The target is the putative catalytic core domain-containing protein NTP pyrophosphohydrolase MazG, from the Burkholderia cepacia complex.

Target sequence: MIDLNAISDRHYAWVERMGWHNKTVLESLALIASEIGEAAGECLGGFSIPERFGEELADIILRCVDLAKTEGVNLNEQVAIALQETEWVTDTASERITEVLIDFGKWCNTARKTPLGPDFGAAMGKVVARVIDLAARHRIDLHTAVQLKLEKNALNGTRGRPI

Starting nanobody, numbered sequentially along the chain: DVQLVESGGGLVQPGGSLRLSCAASESISDVIALAWYRQGPGEQRELVAVIVLGEMTYYADSVKGRFTISRDNAKNMVYLLMSNLRPEDTAVYYCNRNRNKPWGQGTQVTVSS

Here is the predicted structure of the unmutated complex.
Amino acid sequence: MIDLNAISDRHYAWVERMGWHNKTVLESLALIASEIGEAAGECLGGFSIPERFGEELADIILRCVDLAKTEGVNLNEQVAIALQETEWVTDTASERITEVLIDFGKWCNTARKTPLGPDFGAAMGKVVARVIDLAARHRIDLHTAVQLKLEKNALNGTRGRPI
Amino acid sequence: DVQLVESGGGLVQPGGSLRLSCAASESISDVIALAWYRQGPGEQRELVAVIVLGEMTYYADSVKGRFTISRDNAKNMVYLLMSNLRPEDTAVYYCNRNRNKPWGQGTQVTVSS
């Protein structure tokens, strides 16, 4: 059962305790882009390690919820609204991750033009809504994937990246 | 496609309560979000409430604190409990998975003395 605001509060506190809140919004977006890239790589690789796709989606979520806390976005609300407007026109995971990337690009453009406007939270909500819906369509328990990723991060003392 | 049929509307006095029901033709267990909308006389259809899998809900400001959305996946039902009804709540109420899916016939709610 996913509650983005609760995950955001918990993960933000952990990142703050580790001293990792020194990134600009644009640097955070670059890291989110890298997580989307990893998820797209799993789609192209034919899911040779099935749980890895869920891990990559969880990484996108965790970076988004941390940024949402930093920027004061009510992500539960924005995602609920976005799910009423989101439409998939494609059938494969590769095509669906491409649609995530399209909405992410719009989010980046919004952040570049009006970084502190109300459109920033709405654009974030659209990306997260697509990730949640994508996970559901591929029968990934995103709540469990996020919890496993939080546990892995705590053990390794990192956000799960090699660097 | 999941067919959604609204019911439970009626005539009610101001301050009254009603519970709307939305029956699905197929399982809704995998449906990520379900919502209630309404359309008043001469108005555009507007979003009223959303329930997402888990505990995430949204309510329009005009109904917050008075309306409660819920879902029963075992019965393939979505509900809207409306309390402290006002004349401005008069509308045809619809349920849907999102705005881009086909609409049902809706159920009329009329709040009048």

All structures and binding outcomes here are computational predictions, not measurements.

The first step mutates the starting nanobody with V50I, G54L and N98S, and the variant is predicted to bind much more weakly. In the parent sequence, CDR2 Val50 rests against target Ala80 and Gln84, Gly54 grazes target Met1, and CDR3 Asn98 hydrogen-bonds to the backbone of target Thr86. Serine may be too short for that bond, but the variant has no reliable pose to show what goes wrong.

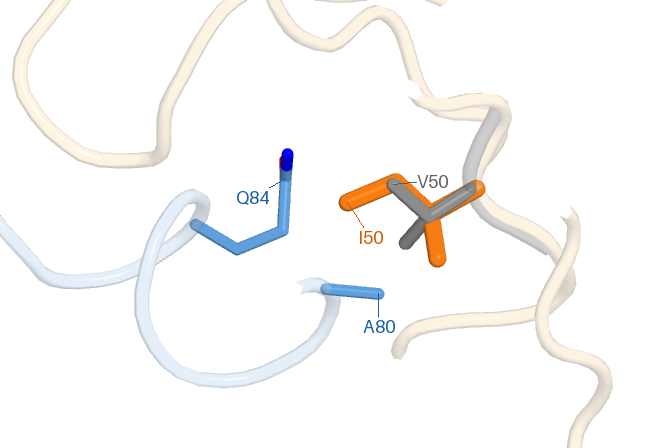
V50I overlaid on the parent's pose near target Ala80 and Gln84, with the old side chain gray, the new one orange and target residues blue. In every panel, a dashed line is a polar contact in that particular model; the text goes by what most predictions agree on, which may be fewer bonds.

The pair G54D and R99I is predicted to be harmless. Binder Asp54 only brushes target Met1, as glycine did. In CDR3, Ile99 keeps arginine's backbone-to-backbone hydrogen bond with target Gln84, which needs no particular side chain, and adds packing on Glu85. With no net gain, the parent stays.

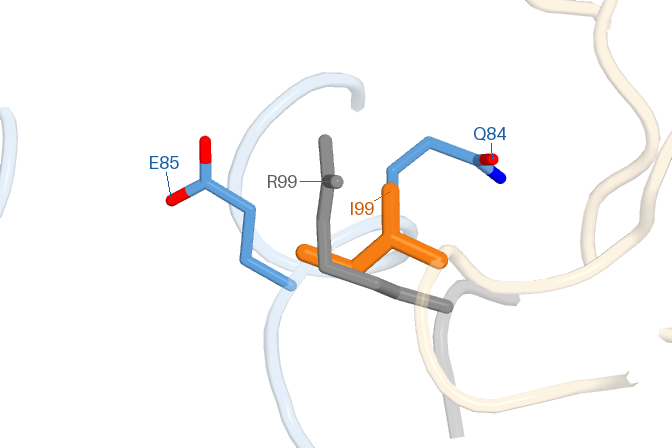
R99I beside target Gln84 and Glu85.

Combining G54Y, M56T and R97H leaves predicted binding about the same. Binder Tyr54 reaches target Ala136 and Arg139, and His97 makes a backbone hydrogen bond to target Gln84, which Arg97 hardly touched. However, CDR2 Met56 lay against target Leu4, Asn76 and Val79, while the shorter threonine merely skims Ile2. Gains and losses may cancel, and the parent is unchanged.

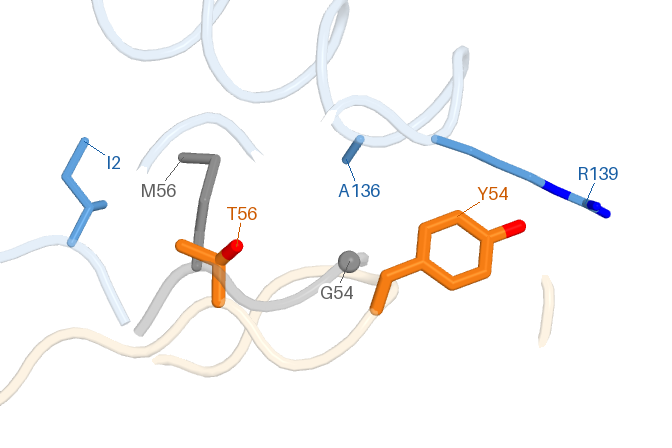
M56T and G54Y with target Ile2, Ala136 and Arg139, the old binder overlaid on the new pose.

Next come I32L, M56F and R99I, which together are predicted to be helpful. Binder Phe56 keeps methionine's partners and adds target Ala80, Leu83 and Ile132, a largely hydrophobic surface that suits a broad aromatic ring. In CDR1, Leu32 stays on target Leu83 and Asp133 and trades Ile132 for Trp88. Binder Ile99 packs on target Gln84 and Glu85, and Glu55 gains hydrogen bonds to the backbone of target Met1 and Ile2. The ring is a plausible contributor, though its effect is not isolated. This variant becomes the parent sequence.

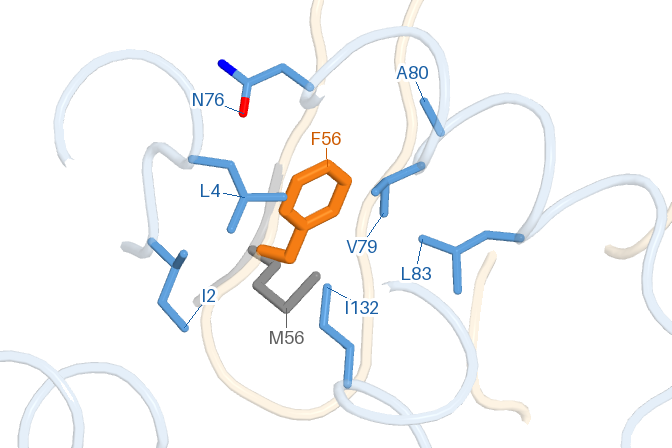
M56F among target Leu4, Val79, Leu83 and Ile132, the old binder overlaid on the new pose.

With L32A, A35L and R97Q, the nanobody is predicted to bind more weakly. Binder Ala32 gives up leucine's packing on target Leu83, Trp88 and Asp133, probably because a methyl group cannot span that surface. Binder Leu35 meets target Gln84 as alanine did, and position 97 remains marginal. The mutations are dropped.

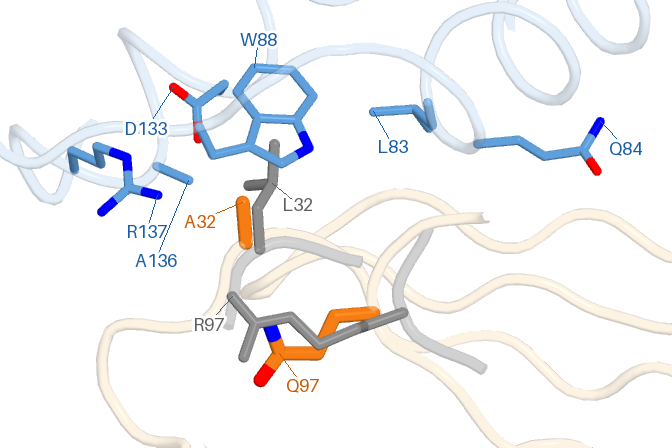
L32A and R97Q near target Leu83, Gln84, Trp88 and Asp133.

Two conservative mutations, L34I and V52I, are predicted to be harmful. Binder residue 34 still just grazes target Gln84, and residue 52 still sits on target Leu83. The contacts do not explain the loss, and neither mutation is kept.

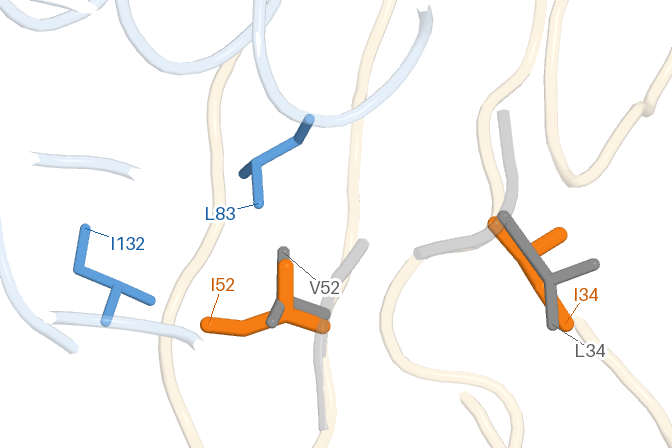
V52I and L34I with target Leu83 and Ile132.

Y58F with I99F is predicted to be very harmful, and no dependable pose emerges. The parent's Tyr58, in CDR2, lies on target Asn76, Glu77 and Ala80, a partly polar patch where its hydroxyl may be useful. Alternatively, a ring at binder position 99 may fit poorly beside target Gln84 and Glu85. The parent stands.

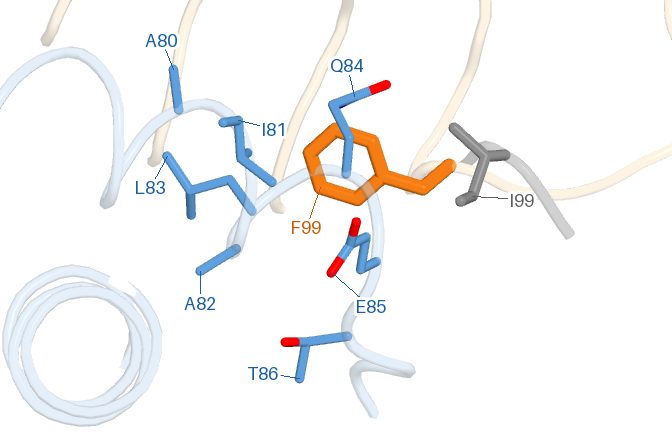
I99F overlaid on the parent's pose, along the target stretch from Ala80 to Thr86.

Much weaker binding is predicted for L32I, F56Y and Y58V. Binder Ile32 loses target Leu83, Tyr56 loses target Asn76 and Ala80, and Val58 no longer reaches target Glu77. Binder Glu55 also loses its hydrogen bonds to the target's N-terminus. A hydroxyl may be unwelcome in the hydrophobic site around position 56, but the damage could be shared, and the set is discarded.

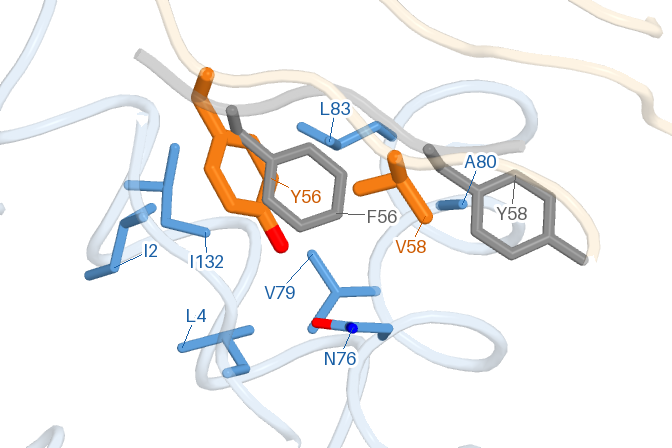
F56Y and Y58V near target Leu4, Asn76, Val79, Ala80 and Leu83.

The CDR2 mutations E55I and T57I are predicted to make the nanobody bind more tightly. Binder Glu55 hydrogen-bonded to target Met1, but its negative charge sat close to target Asp141. Isoleucine gives up that bond, keeps the backbone pairing with target Ile2, and packs on Ile132, Ala135, Ala136 and Leu142. Binder Ile57 rests on target Met1 as threonine did, and Val52 gains target Ile132. Exchanging likely repulsion for hydrophobic packing is the probable benefit, although the mutations arrive together. Both enter the parent sequence.

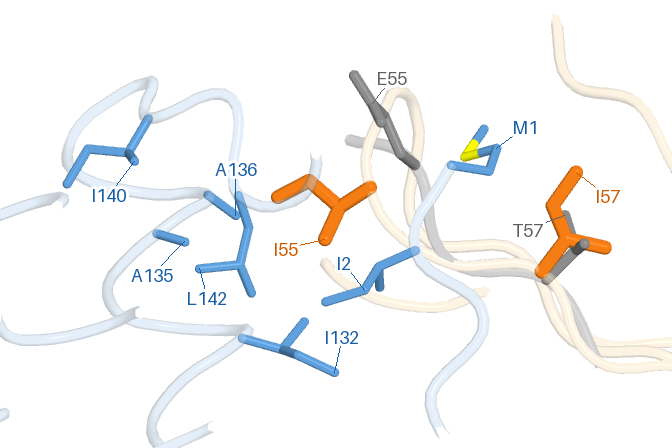
E55I and T57I with target Met1, Ile2, Ile132, Ala135, Ala136 and Leu142.

The step combining I55R, I57T and Y58D is predicted to weaken binding sharply, leaving no trustworthy pose. Binder Arg55 would bring a charge to the hydrophobic patch around target Ile132 and Leu142, and Asp58 would replace a ring with an acid beside target Glu77. Either could be costly, whereas Thr57 simply restores the starting residue. The parent is retained.

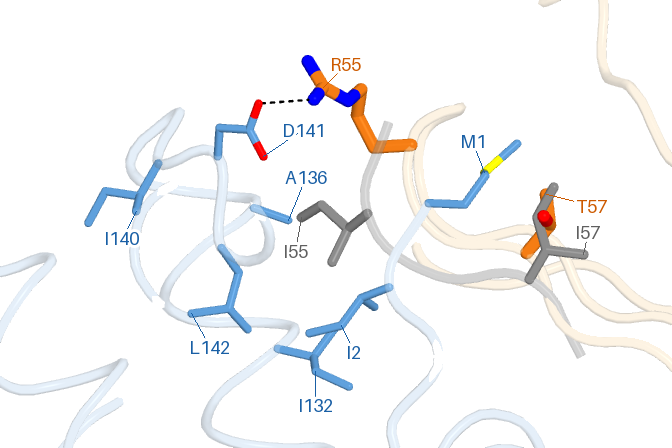
I55R and I57T near target Met1, Ile2, Ile132, Asp141 and Leu142.

L34F together with G54D is predicted to be harmful. Before and after, binder residues 34 and 54 make only glancing contact with target Gln84 and Met1, respectively. Elsewhere, binder Leu32 and Ala33 lose target Leu83, and Val52 loses target Ile132. This suggests an indirect shift of the loops, and the pair is set aside.

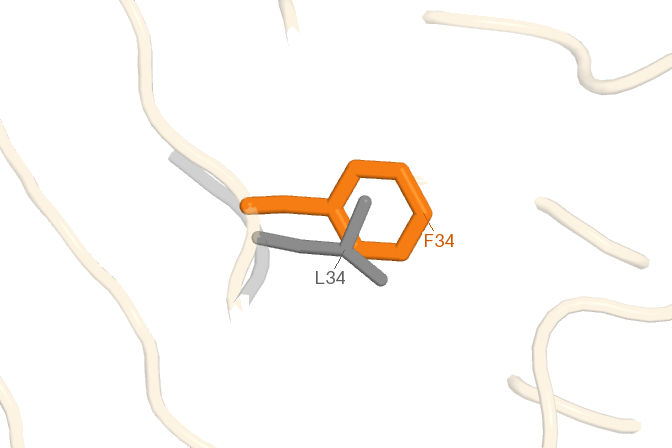
L34F, with no target residue close enough to be drawn.

For D30G and I55L, the prediction is much weaker binding. In CDR1, Gly30 loses the backbone hydrogen bond that Asp30 made to target Arg137. Binder Leu55 still pairs with the backbone of target Ile2, but leaves isoleucine's hydrophobic patch for His143, and Leu32 comes off target Leu83 and Trp88. Side-chain shape at position 55 may matter, as may glycine's flexibility. Neither mutation is carried forward.

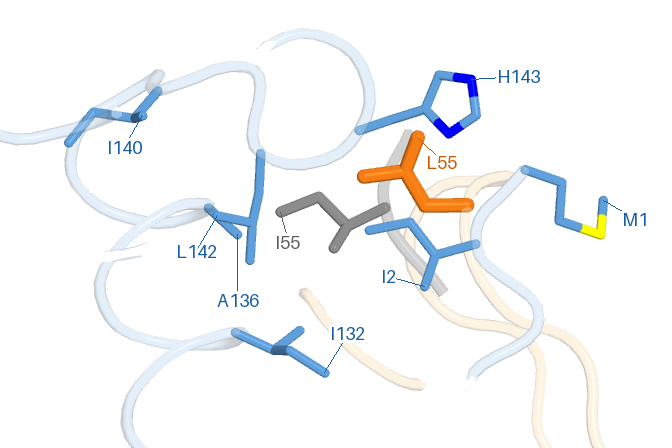
I55L with target Ile132, Ala136, Leu142 and His143.

In CDR3, R97W and N98L are predicted to be very harmful. The parent's Arg97 now makes a backbone hydrogen bond to target Gln84, whereas Trp97 only brushes Leu83 and Gln84. Binder Leu98 packs on target Glu87, but lacks the amide that bonds to the backbone of Thr86. Losing these polar links probably outweighs the new packing, and the parent remains.

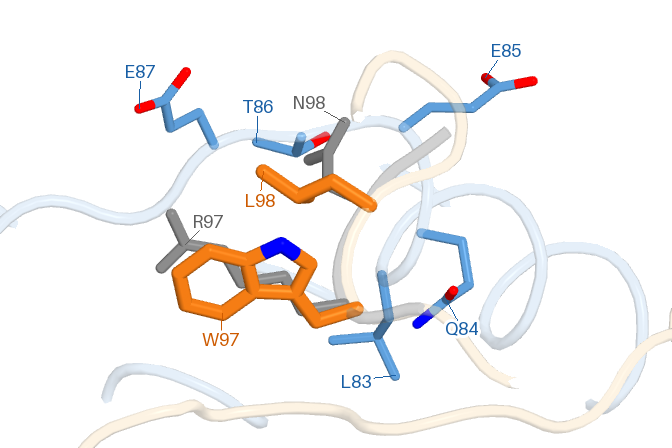
N98L and R97W along the target stretch from Leu83 to Glu87.

The set L34F, V52A and K101R is predicted to be harmless. Binder Arg101 preserves lysine's salt bridge with target Glu87, and Phe34 stays peripheral. Binder Ala52 gives up valine's packing on target Leu83 and Ile132, perhaps offset by Leu53 settling on target Ala136. Since Phe34 is tolerated here, its earlier result with Asp54 may depend on the combination. The parent does not change.

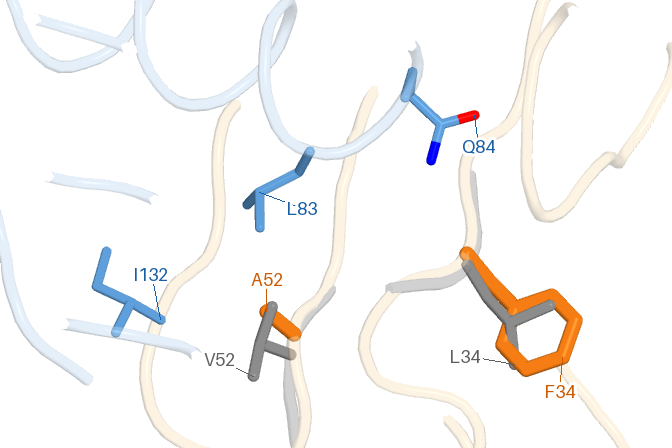
V52A and L34F with target Leu83, Gln84 and Ile132.

A35T plus F56L is predicted to bind far more weakly. Binder Thr35 loses alanine's contact with target Gln84. Binder Leu56 retains target Ile2 and Leu4 but loses Asn76, Val79, Ala80, Leu83 and Ile132, suggesting that hydrophobicity without the ring's breadth is insufficient. The pair is rejected.

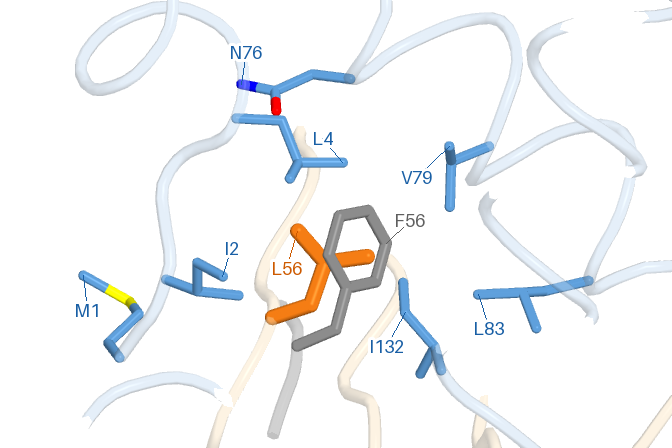
F56L among target Ile2, Leu4, Asn76, Val79, Leu83 and Ile132.

Weaker binding is predicted with A33M, A35V and I55T. Binder Met33 adds target Gln84 to alanine's contact with Leu83, but Val35 largely loses Gln84. The smaller, more polar Thr55 keeps target Ile2, Ile132 and Leu142 while losing Ala135 and Ala136. Binder Leu32 moves from target Leu83 and Trp88 to Ala136 and Arg137. Poorer hydrophobic packing is a reasonable explanation, and the parent is kept.

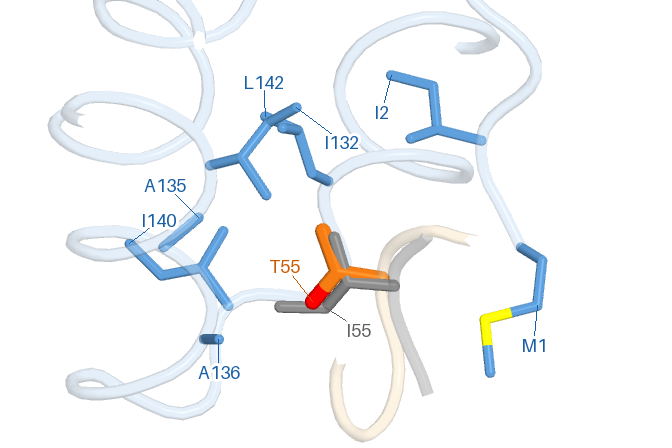
I55T with target Ile132, Ala135, Ala136 and Leu142.

The mutations L32I, L53M and Y58P are predicted to be severely harmful, with no credible pose. Binder Ile32 was present in the starting design, and Leu53 scarcely touches target Met1. Proline is therefore the likeliest cause, since it removes the ring lying on target Asn76, Glu77 and Ala80 and constrains the backbone. The set is not adopted.

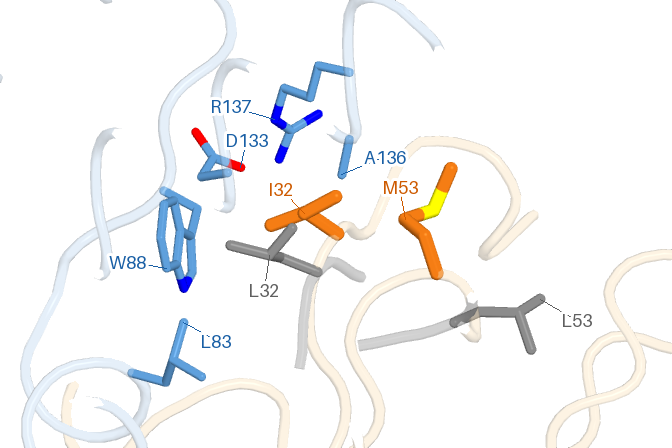
L32I and L53M near target Leu83, Trp88, Asp133, Ala136 and Arg137.

The best design overall carries I32L, E55I, M56F, T57I and R99I. It is predicted to bind much more tightly than the starting nanobody, with a confidently modelled interface.

Final sequence: DVQLVESGGGLVQPGGSLRLSCAASESISDVLALAWYRQGPGEQRELVAVIVLGIFIYYADSVKGRFTISRDNAKNMVYLLMSNLRPEDTAVYYCNRNINKPWGQGTQVTVSS

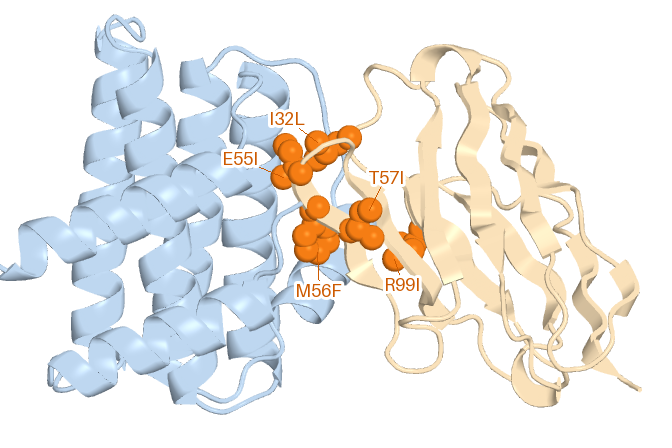
The final complex, with the target pale blue, the binder pale orange and side chains that differ from the start as orange spheres.

Because the mutations come in groups, preferences at single positions remain inferences. The predictions favor well-fitted hydrophobic side chains on the target's helices: binder Phe56 across target Leu4, Val79, Ala80, Leu83 and Ile132, binder Ile55 against target Ile132, Ala135, Ala136 and Leu142, and binder Leu32 on target Leu83 and Trp88. They also favor tyrosine at binder position 58, beside target Asn76 and Glu77, and a small alanine at 35, facing target Gln84.

Polar contacts complete the predicted interface. Binder residues 55 and 99 pair backbones with target Ile2 and Gln84, binder Tyr37 and Arg97 hydrogen-bond to target Gln84, and binder Asn98 bonds to the backbone of target Thr86. Lysine or arginine at binder position 101 suits target Glu87. On the binder, the predictions argue against a charge at 55, a smaller or hydroxyl-bearing side chain in place of Phe56, a larger one at 35, and replacing Tyr58 or Asn98.